# Changing the interface of a minibinder against a CBM-cenC domain-containing protein

The starting design was a 77-residue minibinder that set its second and third helices against loops and strands of its target, a CBM-cenC domain-containing protein from Bacteroidota. All structures and binding outcomes described here were predicted by computation; none was measured in an assay.

Target sequence: MHKLLVLFFLFASFVMASSQPPRLLNPSFEGEPRDATMPRGWYQCEKGTTPDILPGPWGVYLEADAGETYLGLITRENGSWESIGQRLSKPMEKDECYYITVSLAHSDAYMGYDRPVKLRIWGGKSKCARTQLLGESPRIENSDWESYSFDFTASEKMKYLIIEAHHSDSTYSHQGNILVDNISAIHKCGRTELVLSKD

Starting binder sequence: RERFENMTAEELLKEAKRILKREGLRAEDIMEQMGFTSKSEVYKYLLYQYFDDYFDDDYFDDYEFDVDDDDFFDDDD

Computed backbone of the complex, before any changes:
Amino acid sequence: MHKLLVLFFLFASFVMASSQPPRLLNPSFEGEPRDATMPRGWYQCEKGTTPDILPGPWGVYLEADAGETYLGLITRENGSWESIGQRLSKPMEKDECYYITVSLAHSDAYMGYDRPVKLRIWGGKSKCARTQLLGESPRIENSDWESYSFDFTASEKMKYLIIEAHHSDSTYSHQGNILVDNISAIHKCGRTELVLSKD
Amino acid sequence: RERFENMTAEELLKEAKRILKREGLRAEDIMEQMGFTSKSEVYKYLLYQYFDDYFDDDYFDDYEFDVDDDDFFDDDD
Repeated sequence: MHKLLVLFFLFASFVMASSQPPRLLNPSFEGEPRDATMPRGWYQCEKGTTPDILPGPWGVYLEADAGETYLGLITRENGSWESIGQRLSKPMEKDECYYITVSLAHSDAYMGYDRPVKLRIWGGKSKCARTQLLGESPRIENSDWESYSFDFTASEKMKYLIIEAHHSDSTYSHQGNILVDNISAIHKCGRTELVLSKD
Repeated sequence: RERFENMTAEELLKEAKRILKREGLRAEDIMEQMGFTSKSEVYKYLLYQYFDDYFDDDYFDDYEFDVDDDDFFDDDD
């Protein structure tokens, strides 16, 4: 009895360690509230990107979904948008199914940038490369946090991630915002493809 | 480019520590968040993230930085 239990426990532990997902640094955007400040661990991927560490700046007071602070990204009337990136702890592998979740919201109070917009998530082979669109949110109109999930199959080995604000479905550039918090690790898809029911 | 390829391990380690200080990051926090098991993995990550154009993806695959804190050389200049 004990021998079988110990063997099972060691096997389960070994399997769990070998399945660790790609992770992000500072995925909840913790820092000191301040406008036009890059979150620690992230770098700029579009010229003019000056994201906001919230709440507080611009009259945005929504409480963080995770931790104490979160990220504000904007779009501008001149067609520009804000985009940040980072290297993953390990690569996404070609032809593997993954999912990522993120909490998204919109602020009606974001001074001068009050239109709802979308989030785009890219995978990249190199810094700020947009190799594959991993997900695009709907236009985010909710004033309280909602969790969004994006499923994808990696088209190739990619070690970088980009998140960015994206103009809405309209043909017009907007002065808009999206609030981002609580990004998950990049998990492998579930066992729906396993044929466990055969047993 | 060629300059980074010719840097010694000591010079690379020093550069990775400069990145930590510049970004306001701590190696222990990165280890916990990213699931790394050594400071050597942290330093490789930082070098890849900030100098991707200078290192092939497998440049550090078989390498381990010597990160014994007792041998830590911090210049007070």

From binder helix 2, M34 lay against target R23, L24, L25 and S89. Binder I30 and Q33 also touched target L25, Q33 hydrogen-bonded to the backbone of target N26, and binder F36 reached target S89 from a loop. From helix 3, Y45, Y48 and Q49 gathered around target R87, while binder D52 met target K127 and Y160. Beyond that helix, binder D57 touched target K159. Each mutant was made by changing the current lead, the best binder design up to that point.

1. Think of G24→R with Q49→N as a predicted upgrade to binding. In a binder loop, G24 had only grazed target R40; arginine formed a salt bridge with target E32, despite lying near the like charge of R40. In helix 3, the shorter N49 retained glutamine's hydrogen bonds to the backbone of target G41 and R87 and its packing against Y43 and R87, but lost a backbone bond to target K127. Binder E23 and Y50 gained hydrogen bonds to target R40 and G41, respectively. Either change could have supplied the benefit, and both were carried forward.

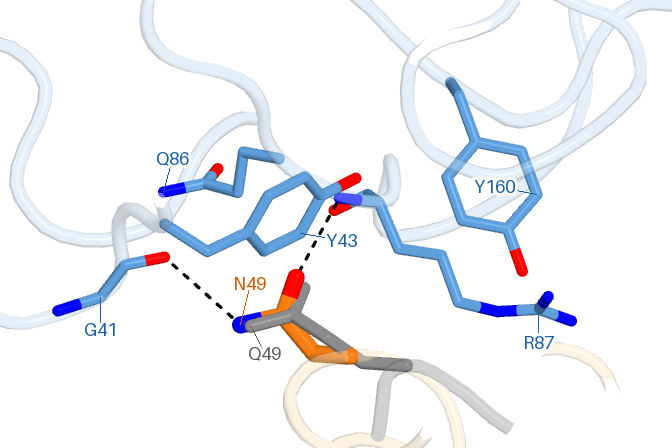
Binder Q49→N is shown with the old side chain gray, the new one orange, and target G41, Y43, Q86, R87 and Y160 blue. Throughout, dashed lines are the polar contacts of just the one model drawn; the text counts only contacts that most of the models share.

2. Against this target, the Q33→N, Y45→M mutant was predicted to be a far worse binder than the current lead. The shorter amide at binder position 33 exchanged its contacts with target L25 and N26 for a backbone hydrogen bond to target R23. Binder M45, lacking tyrosine's polar ring, touched target L25 instead of packing and hydrogen-bonding at R87. The binder shifted, and its R24 lost the salt bridge, suggesting that one or both original residues helped set its orientation. Neither change was kept.

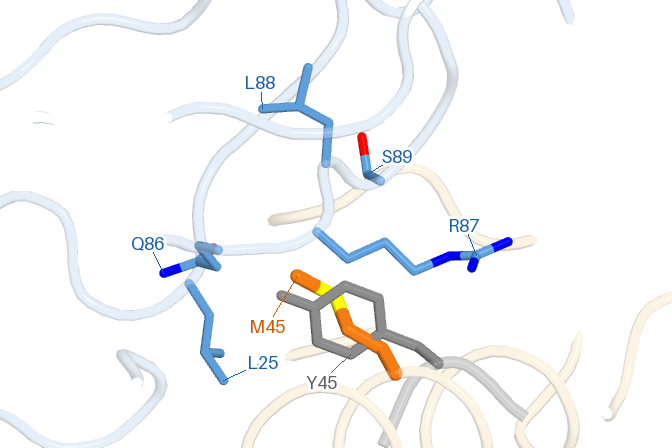
Binder Y45→M is shown beside target L25, Q86, R87, L88 and S89.

3. In the F36→Q, Y50→F mutant, the binder's modelled hold on the target was weaker. Polar Q36 scarcely reached target S89, where the phenyl ring had rested. In helix 3, F50 still lay against target G41 but had no hydroxyl to bond with its backbone. Hydrogen bonds from the binder backbone to target K127 and R40 also disappeared. This mutant alone could not separate the two changes, and the lead stood.

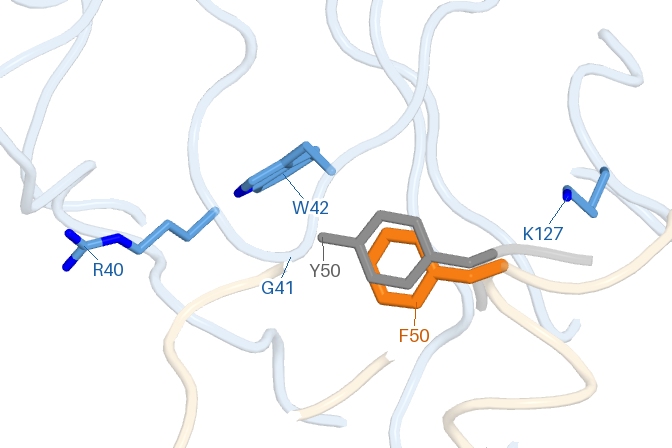
Binder Y50→F is shown with target R40, G41, W42 and K127.

4. Predicted binding by the M34→N, F36→E mutant trailed far behind that of the current lead. Two nonpolar side chains that had covered the patch formed by target R23, L24, L25 and S89 became a small amide and an acid. The mutant could not be placed reliably on the target and was dropped. Loss of hydrophobic packing was a plausible cause, though the new contacts were unknown.

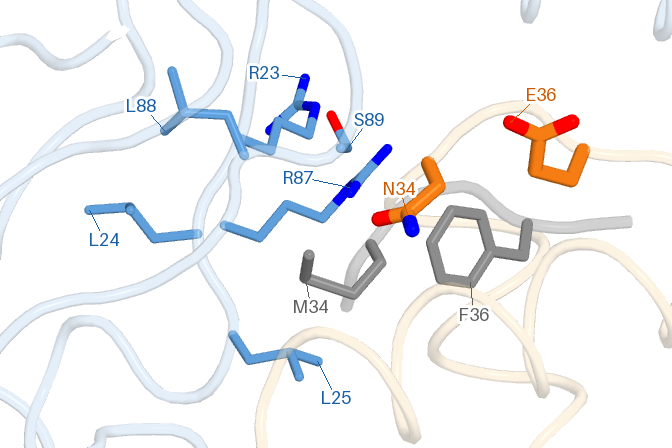
Binder M34→N and F36→E are shown with target R23, L24, L25 and S89.

5. On evaluation, the F36→M, Y50→F mutant was expected to bind about as strongly as the current lead, which stayed in place. Binder F50 again touched target G41 without tyrosine's hydrogen bonds, and M36 lost steady contact with target S89. Binder E23 switched its hydrogen bond from target R40 to G41, and binder L25 met target L25. Only position 36 distinguished this mutant from mutant 3, so methionine suited it better than glutamine. Nonpolar character may have mattered, but direct contacts at that position did not explain the difference.

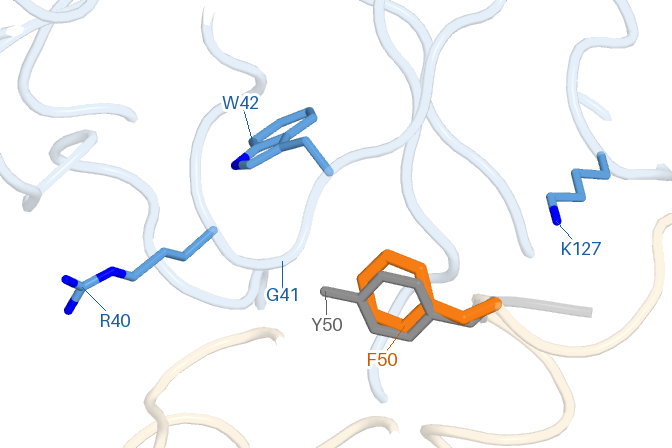
Binder Y50→F appears beside target R40, G41, W42 and K127.

6. Think of M34→W with D57→E as a large downgrade to predicted binding. Tryptophan touched the same target residues as methionine. The longer E57 preserved the binder loop's salt bridge to target K159, adding another to target R87 and a hydrogen bond to Y160. However, binder I30 left target L25, and binder E23 and R24 lost their bonds to target R40 and E32. The bulky indole may have disturbed the surrounding fit, although its effect was not isolated. The pair was discarded.

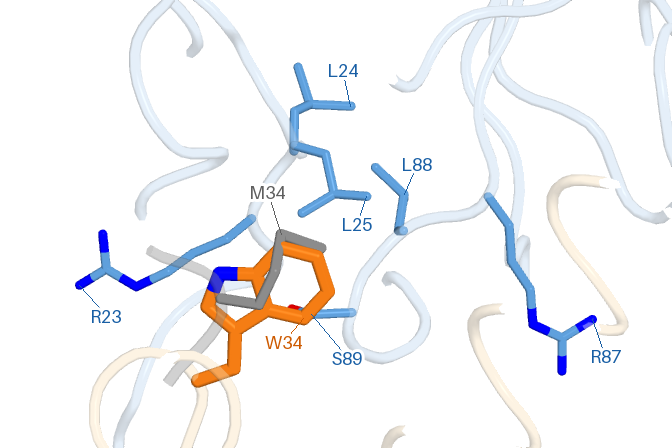
Binder M34→W is shown among target R23, L24, L25 and S89.

7. The M34→N, Y45→Q mutant was computed to be a much poorer binder of the target than the current lead. Amides replaced both the methionine beside target L24 and L25 and the aromatic ring on target R87. No dependable bound arrangement emerged, and the mutant was set aside. Removing packing surface from both helices at once probably cost too much.

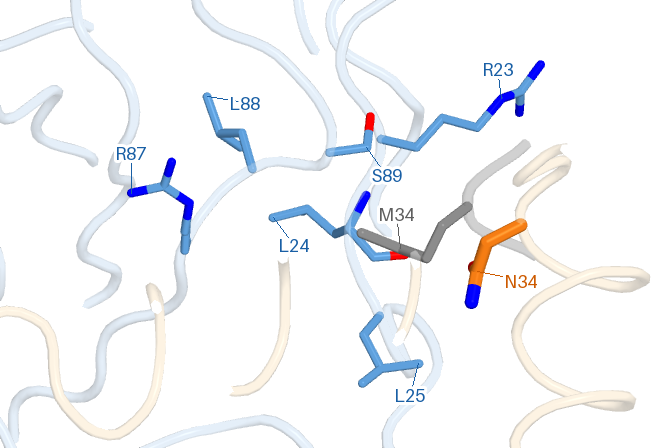
Binder M34→N is overlaid on the earlier design's pose, near target R23, L24, L25 and S89.

8. Modelled binding by the N49→T, Y50→Q mutant resembled that of the current lead. In helix 3, threonine stayed against target Y43 and R87 and made a backbone bond to K127, but lacked asparagine's bonds to the target backbone. Binder Q50 left target G41 and only brushed K127. The lost hydrogen bonds therefore seemed dispensable in this setting. Neither change was adopted.

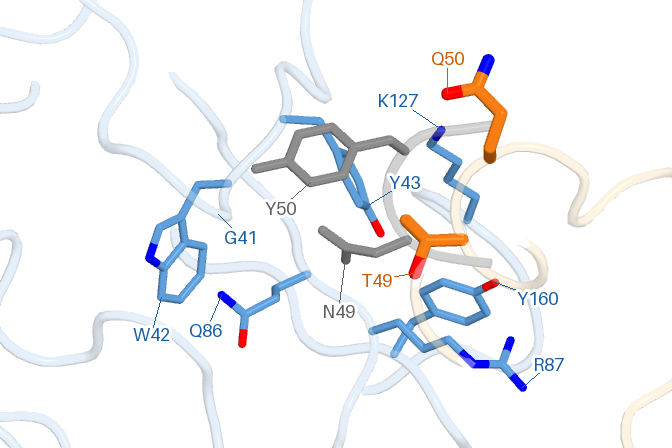
Binder N49→T and Y50→Q are shown with target G41, Y43, R87 and K127.

9. In the E23→Q, M34→L mutant, the binder's predicted grip was essentially unchanged. In helix 1, neutral Q23 lost the backbone hydrogen bond to target R40 and only skimmed R40 and G41. Leucine reproduced methionine's contacts with target R23, L24, L25 and S89, as might be expected of a nonpolar side chain of similar size. The lead was retained.

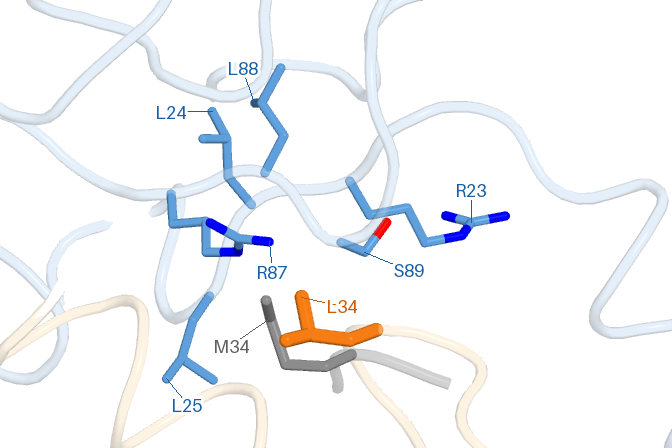
Binder M34→L is shown beside target R23, L24, L25 and S89.

10. When evaluated, the M34→Q, Y45→E mutant was predicted to bind far more weakly than the current lead and was not kept. Its position on the target was too uncertain to assign contacts. Glutamine offered roughly methionine's length but a polar tip, probably a poor match for the target's leucines. Glutamate could in principle have paired with target R87, but it removed the ring that had rested there.

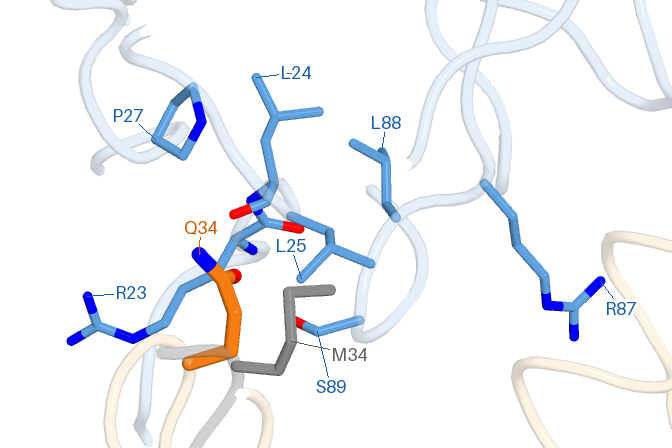
Binder M34→Q is overlaid on the earlier design's pose, with target R23, L24, L25, P27 and S89.

11. Think of L20→A with M34→L as neutral for predicted binding. Position 20, in binder helix 1, made no consistent target contact as either leucine or alanine. Binder L34 again covered methionine's patch, while binder L25 gained contact with target L25 and binder E23 lost its bond to target R40. The lead stayed, but leucine again appeared an adequate substitute for methionine.

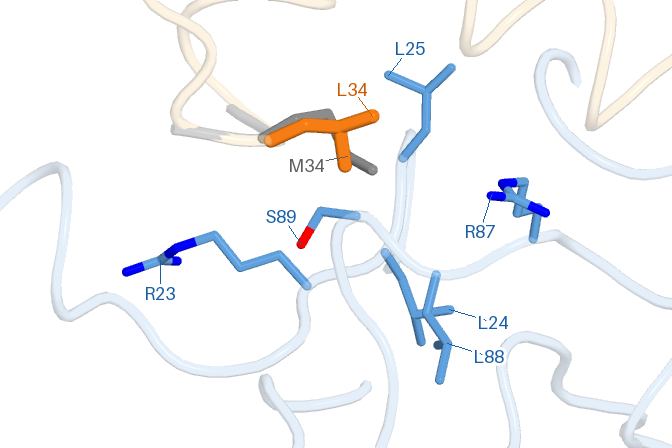
Binder M34→L appears with target R23, L24, L25 and S89.

12. Toward the target, the R24→S, L25→E mutant was a worse binder in the predictions than the current lead. In the loop after binder helix 1, R24 had paired with target E32 and L25 had leaned on target R40; neither replacement held a steady contact. A new hydrogen bond from binder Y45 to target Q86 apparently did not make up for the disengaged loop. Both changes were dropped.

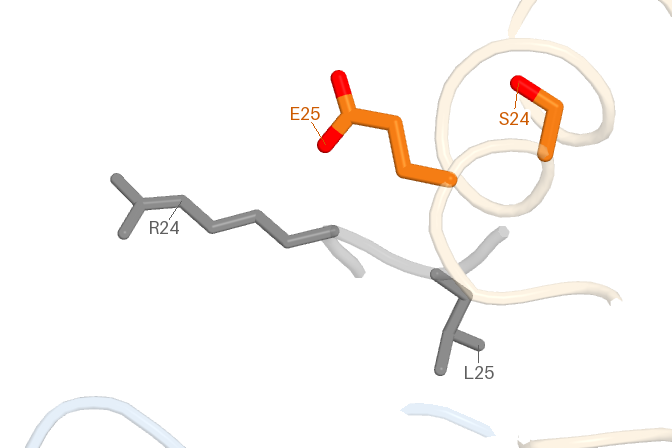
Binder R24→S and L25→E are shown with the old binder laid onto the new pose and no target residue near enough to draw.

13. In the Y50→F, D52→G mutant, the binder's computed hold on the target was stronger. In helix 3, F50 gave up the hydroxyl bond to target G41 but lay against both G41 and Y43, keeping its backbone bond to target K127. Binder D52 had only grazed target K127, and G52 scarcely met target Y160. Binder E23 and L25 rearranged as in mutant 5. Because F50 had not reached target Y43 in mutants 3 and 5, glycine may have let the ring settle differently, though neither change was tested alone. Both were carried forward.

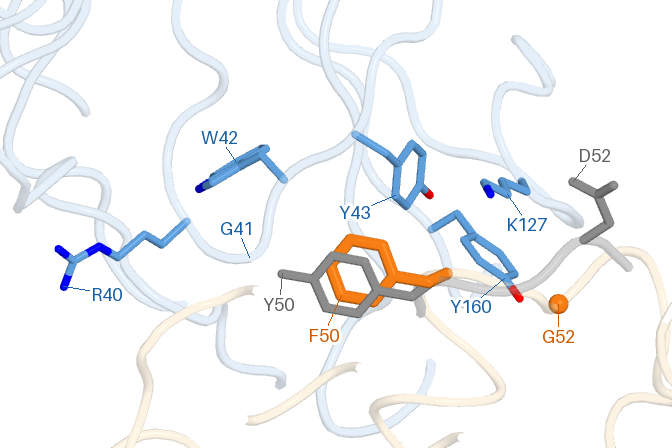
Binder Y50→F and D52→G are shown with target G41, Y43, K127 and Y160.

14. Expected binding by the M34→L, Y45→W mutant was similar to that of the current lead. Leucine once more preserved the helix 2 contacts. Tryptophan, like tyrosine an aromatic hydrogen-bond donor, maintained the packing on target R87 and the bond to its backbone, and also reached target L25 and Q86. The added contacts brought no evident advantage, and the lead stood.

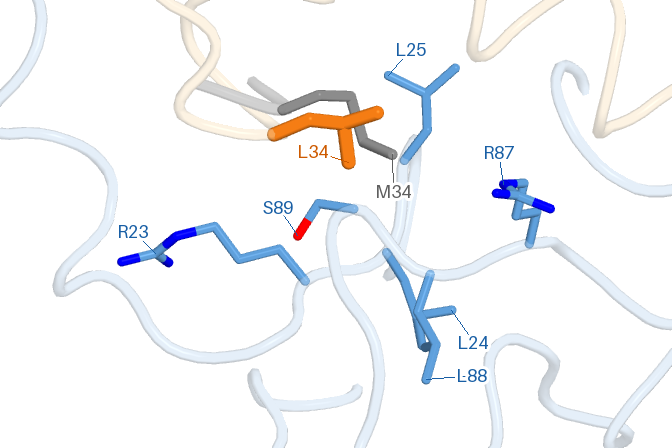
Binder M34→L is drawn among target R23, L24, L25, R87 and S89.

15. On evaluation, the E23→N, F36→H mutant was predicted to bind more weakly than the current lead. In helix 1, N23 retained the hydrogen bond to the backbone of target G41, whereas binder H36 lost phenylalanine's contact with target S89. Methionine had lost that contact without an overall penalty, so histidine's polarity or the missing charge at position 23 may have been responsible. Neither change was kept.

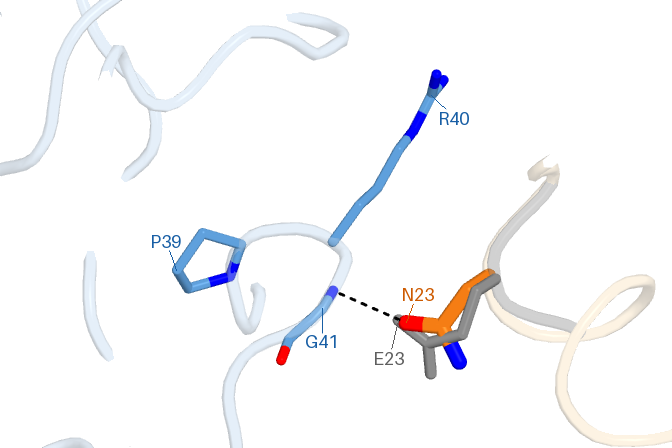
Binder E23→N is shown beside target P39, R40 and G41.

The best design overall was mutant 13, which carried G24→R, Q49→N, Y50→F and D52→G. It was predicted to bind better than the starting design, and its interface was modelled with confidence.

Final binder sequence: RERFENMTAEELLKEAKRILKRERLRAEDIMEQMGFTSKSEVYKYLLYNFFGDYFDDDYFDDYEFDVDDDDFFDDDD

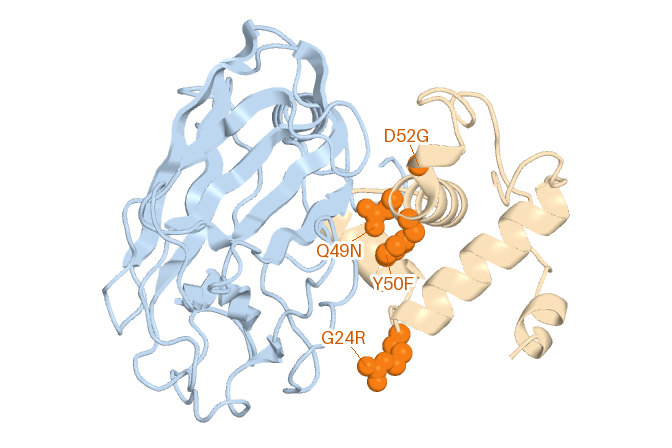
The whole final complex is shown with the target pale blue, the binder pale orange, and side chains that differ from the start as orange spheres.

For this target, the predictions favored a medium-sized nonpolar residue, methionine or leucine, at binder position 34, against target R23, L24, L25 and S89. They also favored an aromatic hydrogen-bond donor, tyrosine or tryptophan, at position 45, against target R87. Every large loss involved an amide or tryptophan at 34, or a nonaromatic residue at 45, always as part of a paired change. At binder position 36, phenylalanine or methionine was tolerated, whereas polar replacements appeared only in poorer mutants.

Around this core, the predictions favored keeping binder R24 and L25 over the serine and glutamate pair. Both finally rested on target R40, without the earlier salt bridge to target E32. Binder position 49 accepted asparagine or threonine against target Y43 and R87, F50 did best alongside G52, and acidic D57 paired with target R87 and K159. Extra contacts alone did not ensure stronger predicted binding; the favored designs adjusted these surrounding positions while preserving the nonpolar and aromatic core.